# Edits to a minibinder against bacterial dihydroneopterin aldolase

A tryptophan on a β-strand marks this site on bacterial dihydroneopterin aldolase, an enzyme of folate synthesis. No experimental measurements were used: structures and binding outcomes alike were computational predictions.

Target sequence: MFYSKKTINFVMPEVKISVRGISVWAFHGLEKNEARLGSQFSIGFDAFYDEPSNPLKDTLKGRPDYARICNRIVELFKKQRYRLMEPLGAFIADTLLKEFPILTGVKIYIRKLKPALSLPVEYSEIEVTRIR

Starting minibinder, 65 residues: ISEEEVKIIRKAGEATGIADTPAELRKAIAILEEALAKLKAEFPSSNFIANVEQFIAKYKRQLAQ

The two are predicted to dock like this:
């Protein structure tokens, strides 16, 4: 029985670019008044990619365009109404990995301000992670 | 809450989100300012006046950059 030696390869350093606080008024939620009147949402993301081989070169080449990611997130967020934030976040995360092949992973943050709860809660938030 | 107030609030909310060019920002601000004027005139006790004002302020700051 032959034992294979594990080959140790250098893994490219990971870069994370993050955006927080994308404000959108939208109509997601289980409650009737959430669907009718909407809620304020704060959307964020972490996008992960491999550092380019020449990391000091001041160029977008080999790096994601986070402005495009922001715009696409807002489009997807408003594409259809969801009752639950978890499947909404999953839809956005999966679509971003599909459309931005340079990304090795993404995390989506969806924060609903003053959710329809009987308690005085400032926000509820879900996080969905997808790794390639 | 009356159906007229709901319609104003929904139109305001639908104007938010995608506004990254100066033209889009100005369009969103115009829709929000119209909604705000109607709420103040017809529904001055509306809990949504503050929300509309906050989005207008955010978009005006963004437009100034």
């Amino acid at each position: 029985m032959f034992y294979s030696k594990k080959t140790i390869n250098f893994v490219m350093p990971e870069v994370k670019i993050s955006v927080r606080g994308i404000s959108v008024w939208a109509f997601h939620g289980l409650e009737k008044n959430e669907a009718r009147l909407g809620s304020q949402f704060s959307i964020g993301f972490d996008a992960f990619y491999d550092e380019p081989s020449n990391p000091l070169k001041d160029t977008l080449k080999g790096r994601p365009d986070y402005a495009r990611i922001c715009n696409r997130i807002v489009e997807l967020f408003k594409k259809q109404r969801y009752r639950l934030m978890e499947p909404l976040g999953a839809f956005i995360a999966d679509t971003l990995l599909k459309e931005f092949p340079i990304l090795t992973g993404v995390k989506i943050y969806i924060r609903k301000l003053k959710p329809a709860l009987s308690l005085p809660v400032e926000y509820s938030e879900i996080e969905v992670t997808r790794i390639r | 809450i009356s159906e007229e107030e709901v319609k104003i609030i929904r139109k305001a909310g639908e104007a938010t989100g995608i506004a990254d060019t100066p033209a889009e920002l100005r369009k969103a601000i115009a829709i929000l300012e119209e909604a705000l004027a109607k709420l103040k005139a017809e529904f001055p006790s509306s809990n949504f006046i503050a929300n509309v004002e906050q989005f207008i302020a955010k978009y005006k700051r963004q437009l100034a950059q």

In the starting model, binder helices 1 and 3 both met target Trp25 and Leu37. Helix 1 also reached target Phe27 and Arg36, and the following loop lay against the target helix bearing Asn71 and Lys78. Each design was compared with the baseline, the best design up to that point. All edits were in the binder.

Design 1. Glu3Tyr, Arg10Tyr and Gly13Asp, in helix 1, were strongly disfavored by the calculation. Glu3 had formed a salt bridge with target Arg36, Arg10 had hydrogen-bonded to the backbone of target Ala35 and Arg36, and Gly13 had grazed target Trp25 and Phe27. No reliable pose emerged, leaving the responsible edit unidentified.

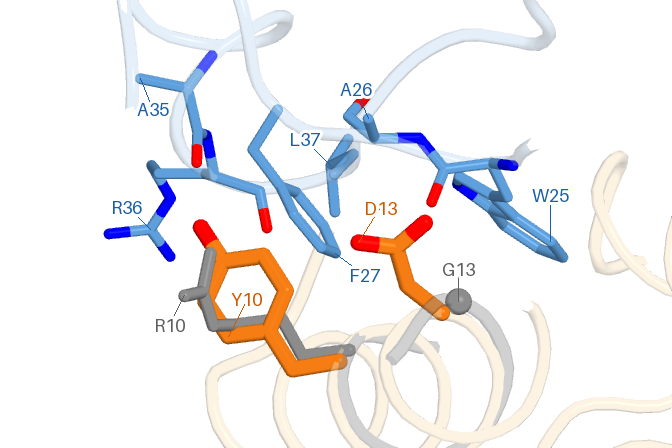
Arg10Tyr and Gly13Asp laid onto the baseline pose near target Trp25, Phe27 and Arg36, with old side chains gray, new ones orange and target residues blue. The close-ups each come from a single predicted structure, whose polar contacts are dashed; some don't hold up in repeat predictions, and the text doesn't count them.

Design 2. Phe48Lys, Lys58Arg and Tyr59Leu, in helix 3, made binding much less likely by the model, which could not place the binder with confidence. Phe48 had packed against target Trp25 and Leu37, while the other two lay by target Ser23. A charge on that nonpolar patch was a plausible cause, though not isolated.

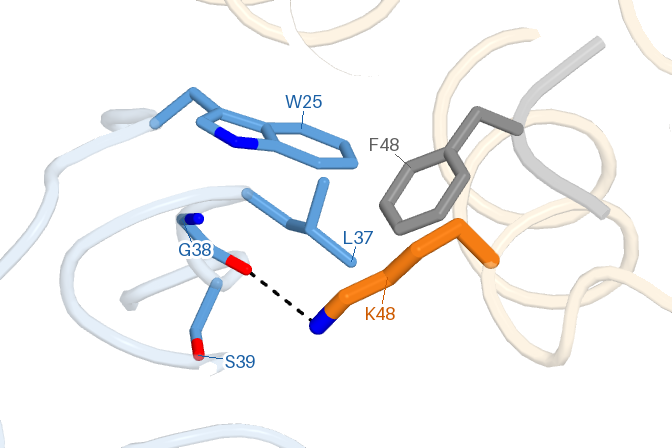
Phe48Lys beside target Trp25 and Leu37.

Design 3. Asp20Asn, in the loop, left the prediction about unchanged and was not kept. The hydrogen bond to target Asn71 faded to a light touch, and binder Glu14 lost its backbone bond to target Lys78. Binder Ile18 gained packing on Asn71, perhaps compensating.

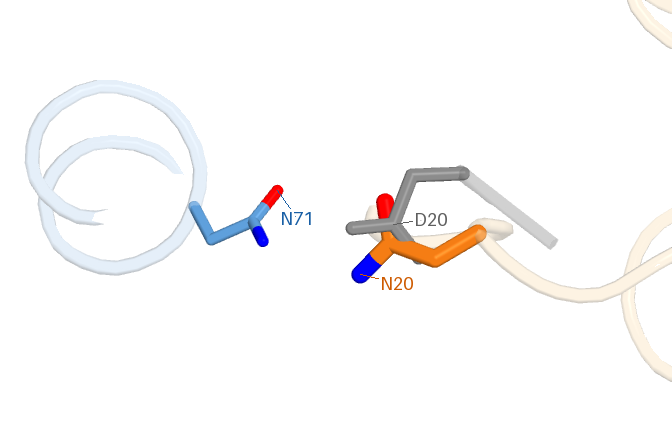
Asp20Asn beside target Asn71.

Design 4. With Val6Leu and Ile9Val in helix 1 and Phe55Ser in helix 3, the design was heavily disfavored and had no dependable pose. Val6 and Ile9 had both rested on target Leu37, and Phe55 had covered target Ser23, Val24, Trp25 and Gln40. Losing that broad ring may have mattered most, but the edits were not separated.

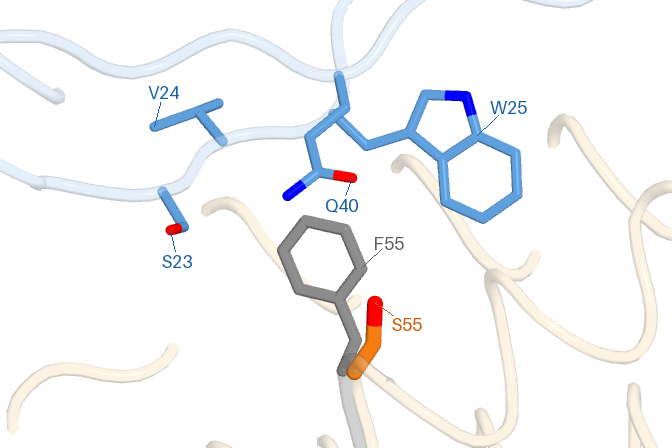
Phe55Ser laid onto the baseline pose near target Ser23, Val24, Trp25 and Gln40.

Design 5. Glu14Asn in helix 1 and Lys58Met in helix 3 were favored by the calculation, and both entered the baseline. Met58 packed against target Ser23 where lysine had hydrogen-bonded, and Asn14 only brushed target Phe27, on which glutamate had packed. Target Lys78 lost its bond to the backbone of position 14 but gained bonds to the binder's Gly13 backbone and Thr16. Neither edit could be credited alone.

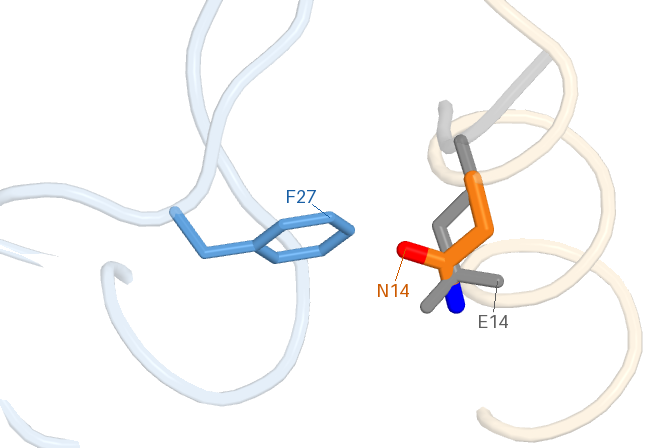
Glu14Asn beside target Phe27.

Design 6. Val6Tyr and Gln54Met left the binder far less likely to bind, by the model, and its placement uncertain. In the baseline, Val6 sat against target Arg36 and Leu37, and Gln54 of helix 3 hydrogen-bonded to target Gln40. Tyrosine may have been too bulky, and methionine could not reproduce that bond.

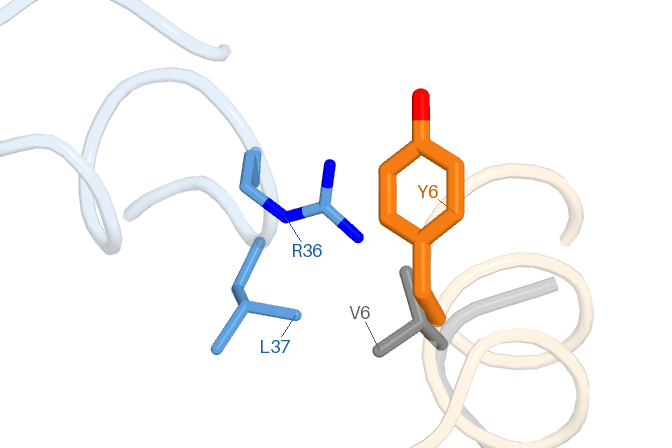
Val6Tyr beside target Arg36 and Leu37.

Design 7. The calculation disfavored Glu3Gln with Val6Leu. Neutral Gln3 gave up the salt bridge to target Arg36, and Leu6 kept contact with Arg36 but not with target Leu37. Binder Arg10 and Ala12 also lost packing, suggesting that helix 1 sat less snugly.

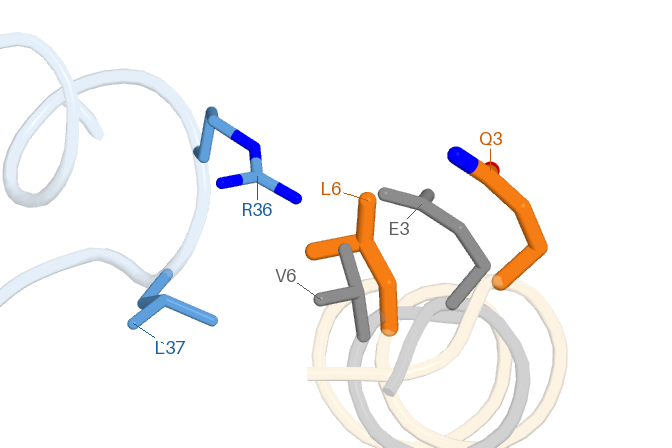
Val6Leu and Glu3Gln beside target Arg36 and Leu37.

Design 8. Val6Asp and Asn51Met were disfavored by a wide margin. Asp6 traded packing on target Arg36 and Leu37 for a salt bridge to Arg36, while binder Glu3 and Arg10 lost their polar links to that arginine. Met51, in helix 3, kept contact with target Trp25 and added Gln40. The new contacts apparently did not repay the losses.

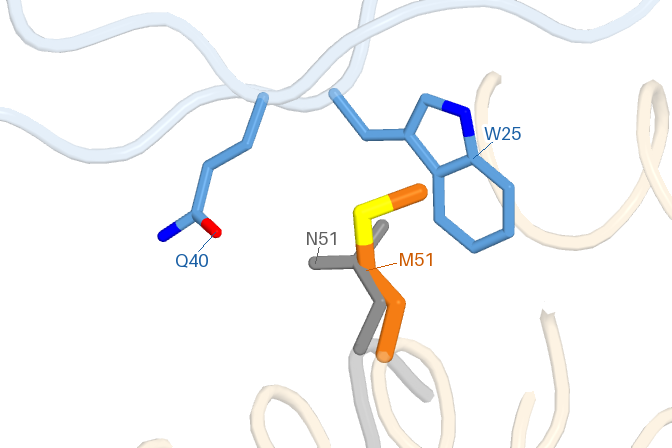
Asn51Met beside target Trp25 and Gln40.

Design 9. Lys11Glu and Asn14Lys, in helix 1, made little difference to predicted binding and were not retained. Position 11 had no stable target contact in either form. Lys14 bonded to target Lys78 through its backbone, which required no particular side chain, while binder Gly13 and Thr16 each lost a bond to Lys78.

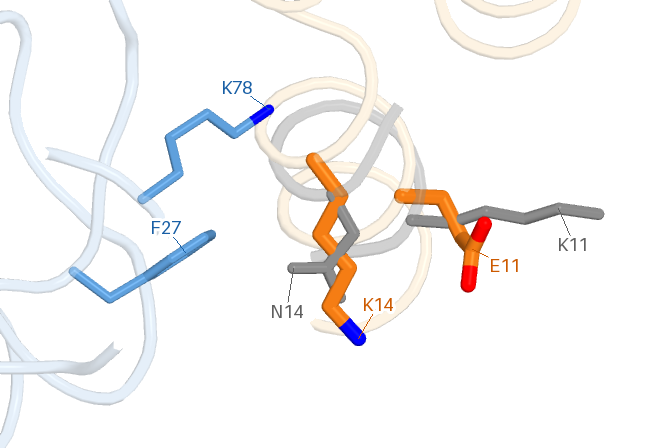
Asn14Lys and Lys11Glu with target Phe27 and Lys78.

Design 10. Asp20Asn, Phe48Tyr and Gln62Lys made binding more likely by the model, and all three joined the baseline. Tyr48 preserved the aromatic packing on target Trp25 and Leu37. Position 20 still only skimmed target Asn71, and position 62 stayed out of steady contact. Binder Phe55 regained target Gln40 and the bonds to target Lys78 shifted again, but the contacts did not clearly explain the gain.

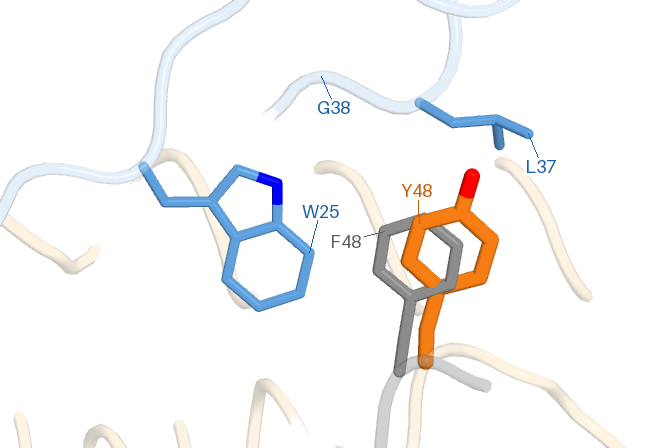
Phe48Tyr beside target Trp25 and Leu37.

Design 11. Glu3Gln, Ala12Ile and Gly13Glu were sharply disfavored by the calculation. Ile12 packed on target Trp25, which alanine had only grazed, and Glu13 added packing on Trp25 and Phe27 and a salt bridge to Lys78. However, target Arg36 lost its salt bridge with position 3 and its backbone bond with binder Arg10. A side chain at position 13 may have displaced the helix, although this was not tested alone.

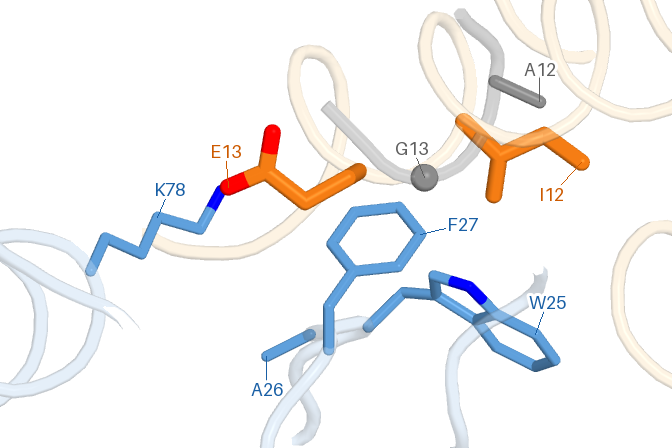
Gly13Glu and Ala12Ile beside target Trp25, Phe27 and Lys78.

Design 12. After Glu3Phe, Gly17Met and Tyr48His, the model found binding far less likely. Phe3 lost hold of target Arg36, and the smaller, more polar His48 kept target Leu37 but left Trp25. Met17 packed on target Lys78, while binder Thr16 lost its bond to the Trp25 backbone and Asn14 its bond to Lys78, possibly because the loop needed the compact glycine.

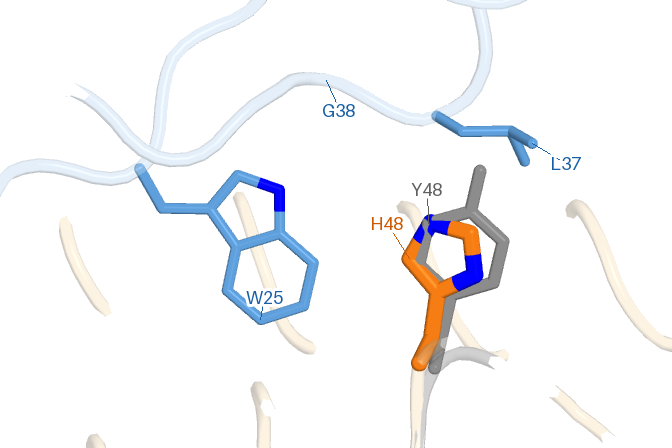
Tyr48His beside target Trp25 and Leu37.

Design 13. Glu3Lys with Val6Ile was about neutral in the calculation, and the baseline stood. The salt bridge to target Arg36 disappeared, while Ile6, β-branched like valine, kept target Leu37 and added packing on Arg36. Either the bridge was dispensable or the added packing offset its loss.

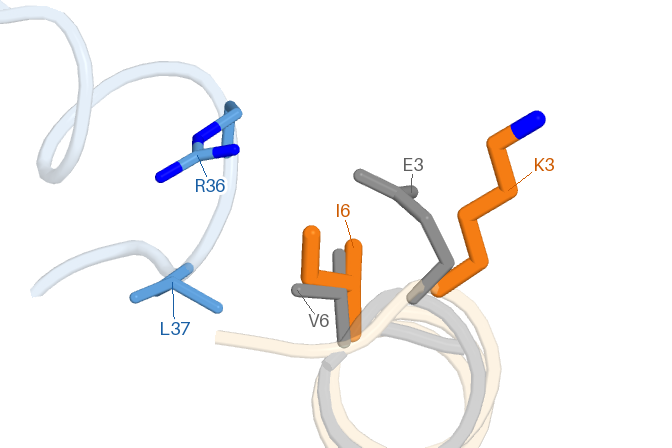
Val6Ile and Glu3Lys beside target Arg36 and Leu37.

Design 14. Ala12Arg alone was strongly disfavored. Alanine had lightly touched target Trp25, whereas the arginine design had no trustworthy pose. Although arginine can stack on tryptophan, its long, charged side chain appeared unsuited to this spot.

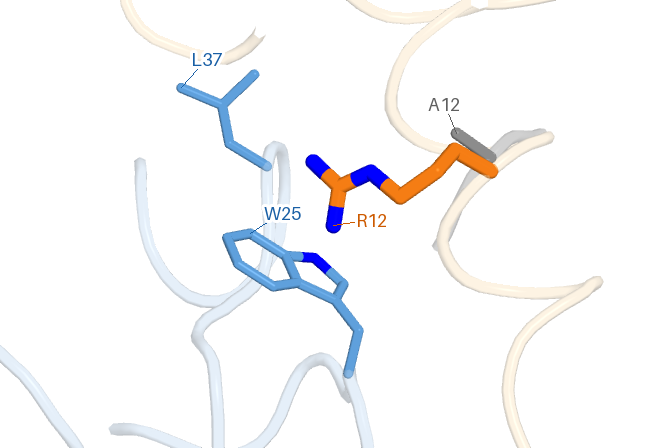
Ala12Arg near target Trp25 and Leu37.

Design 15. Ala12Glu made the binder much less likely to bind, by the model. Glutamate held no lasting target contact, losing even alanine's touch on Trp25. Together with the arginine result, this suggested that neither charge suited the position.

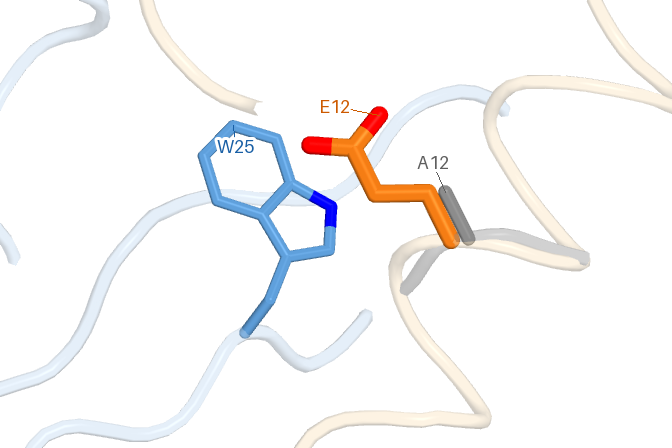
Ala12Glu near target Trp25.

Design 16. Ala12Phe was favored by the calculation and became the baseline. Phenylalanine turned the light touch on target Trp25 into packing, and binder Ile18 regained target Asn71. An uncharged ring probably complemented the broad indole surface better than a methyl group did.

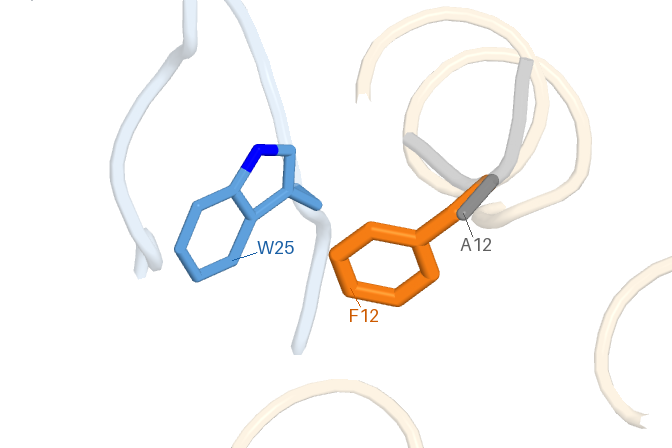
Ala12Phe beside target Trp25.

Design 16 was the best overall, strongly favored over the start and with a confidently predicted interface. It carried Ala12Phe, Glu14Asn, Asp20Asn, Phe48Tyr, Lys58Met and Gln62Lys.

Final sequence: ISEEEVKIIRKFGNATGIANTPAELRKAIAILEEALAKLKAEFPSSNYIANVEQFIAMYKRKLAQ

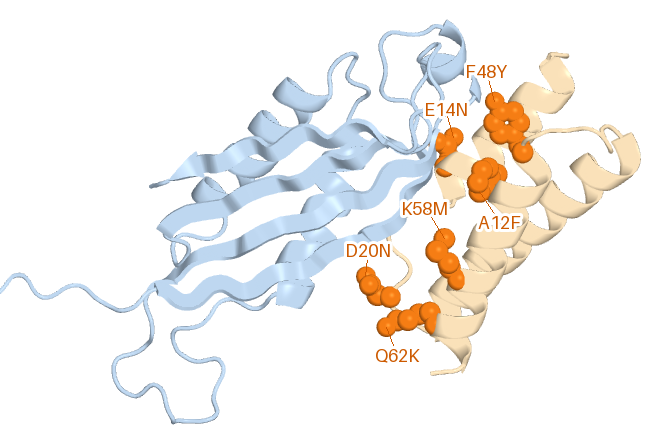
The final complex, with the target pale blue, the binder pale orange and side chains that differ from the start as orange spheres.

The predictions favored a binder that surrounded target Trp25 with aromatic side chains: phenylalanine at 12 and 55, and tyrosine or phenylalanine at 48. Only the gain at position 12 was isolated by a single edit. Target Leu37 was best served by nonpolar contacts, including Ile9 and a valine or isoleucine at 6, and Met58 lay against target Ser23.

Polar contacts framed this core. Binder Arg10 bonded to the backbone of target Ala35 and Arg36, Thr16 to the Trp25 backbone, and the backbones of Asn14 and Thr16 to target Lys78. The salt bridge from binder Glu3 to Arg36 could be given up when position 6 was isoleucine.

The clearest thing to avoid, by the model, was a charge at position 12. Designs that replaced Gly13 or Gly17, put leucine, tyrosine or aspartate at 6, or removed the six-membered ring at 48 or 55 were also disfavored, though always with other edits present.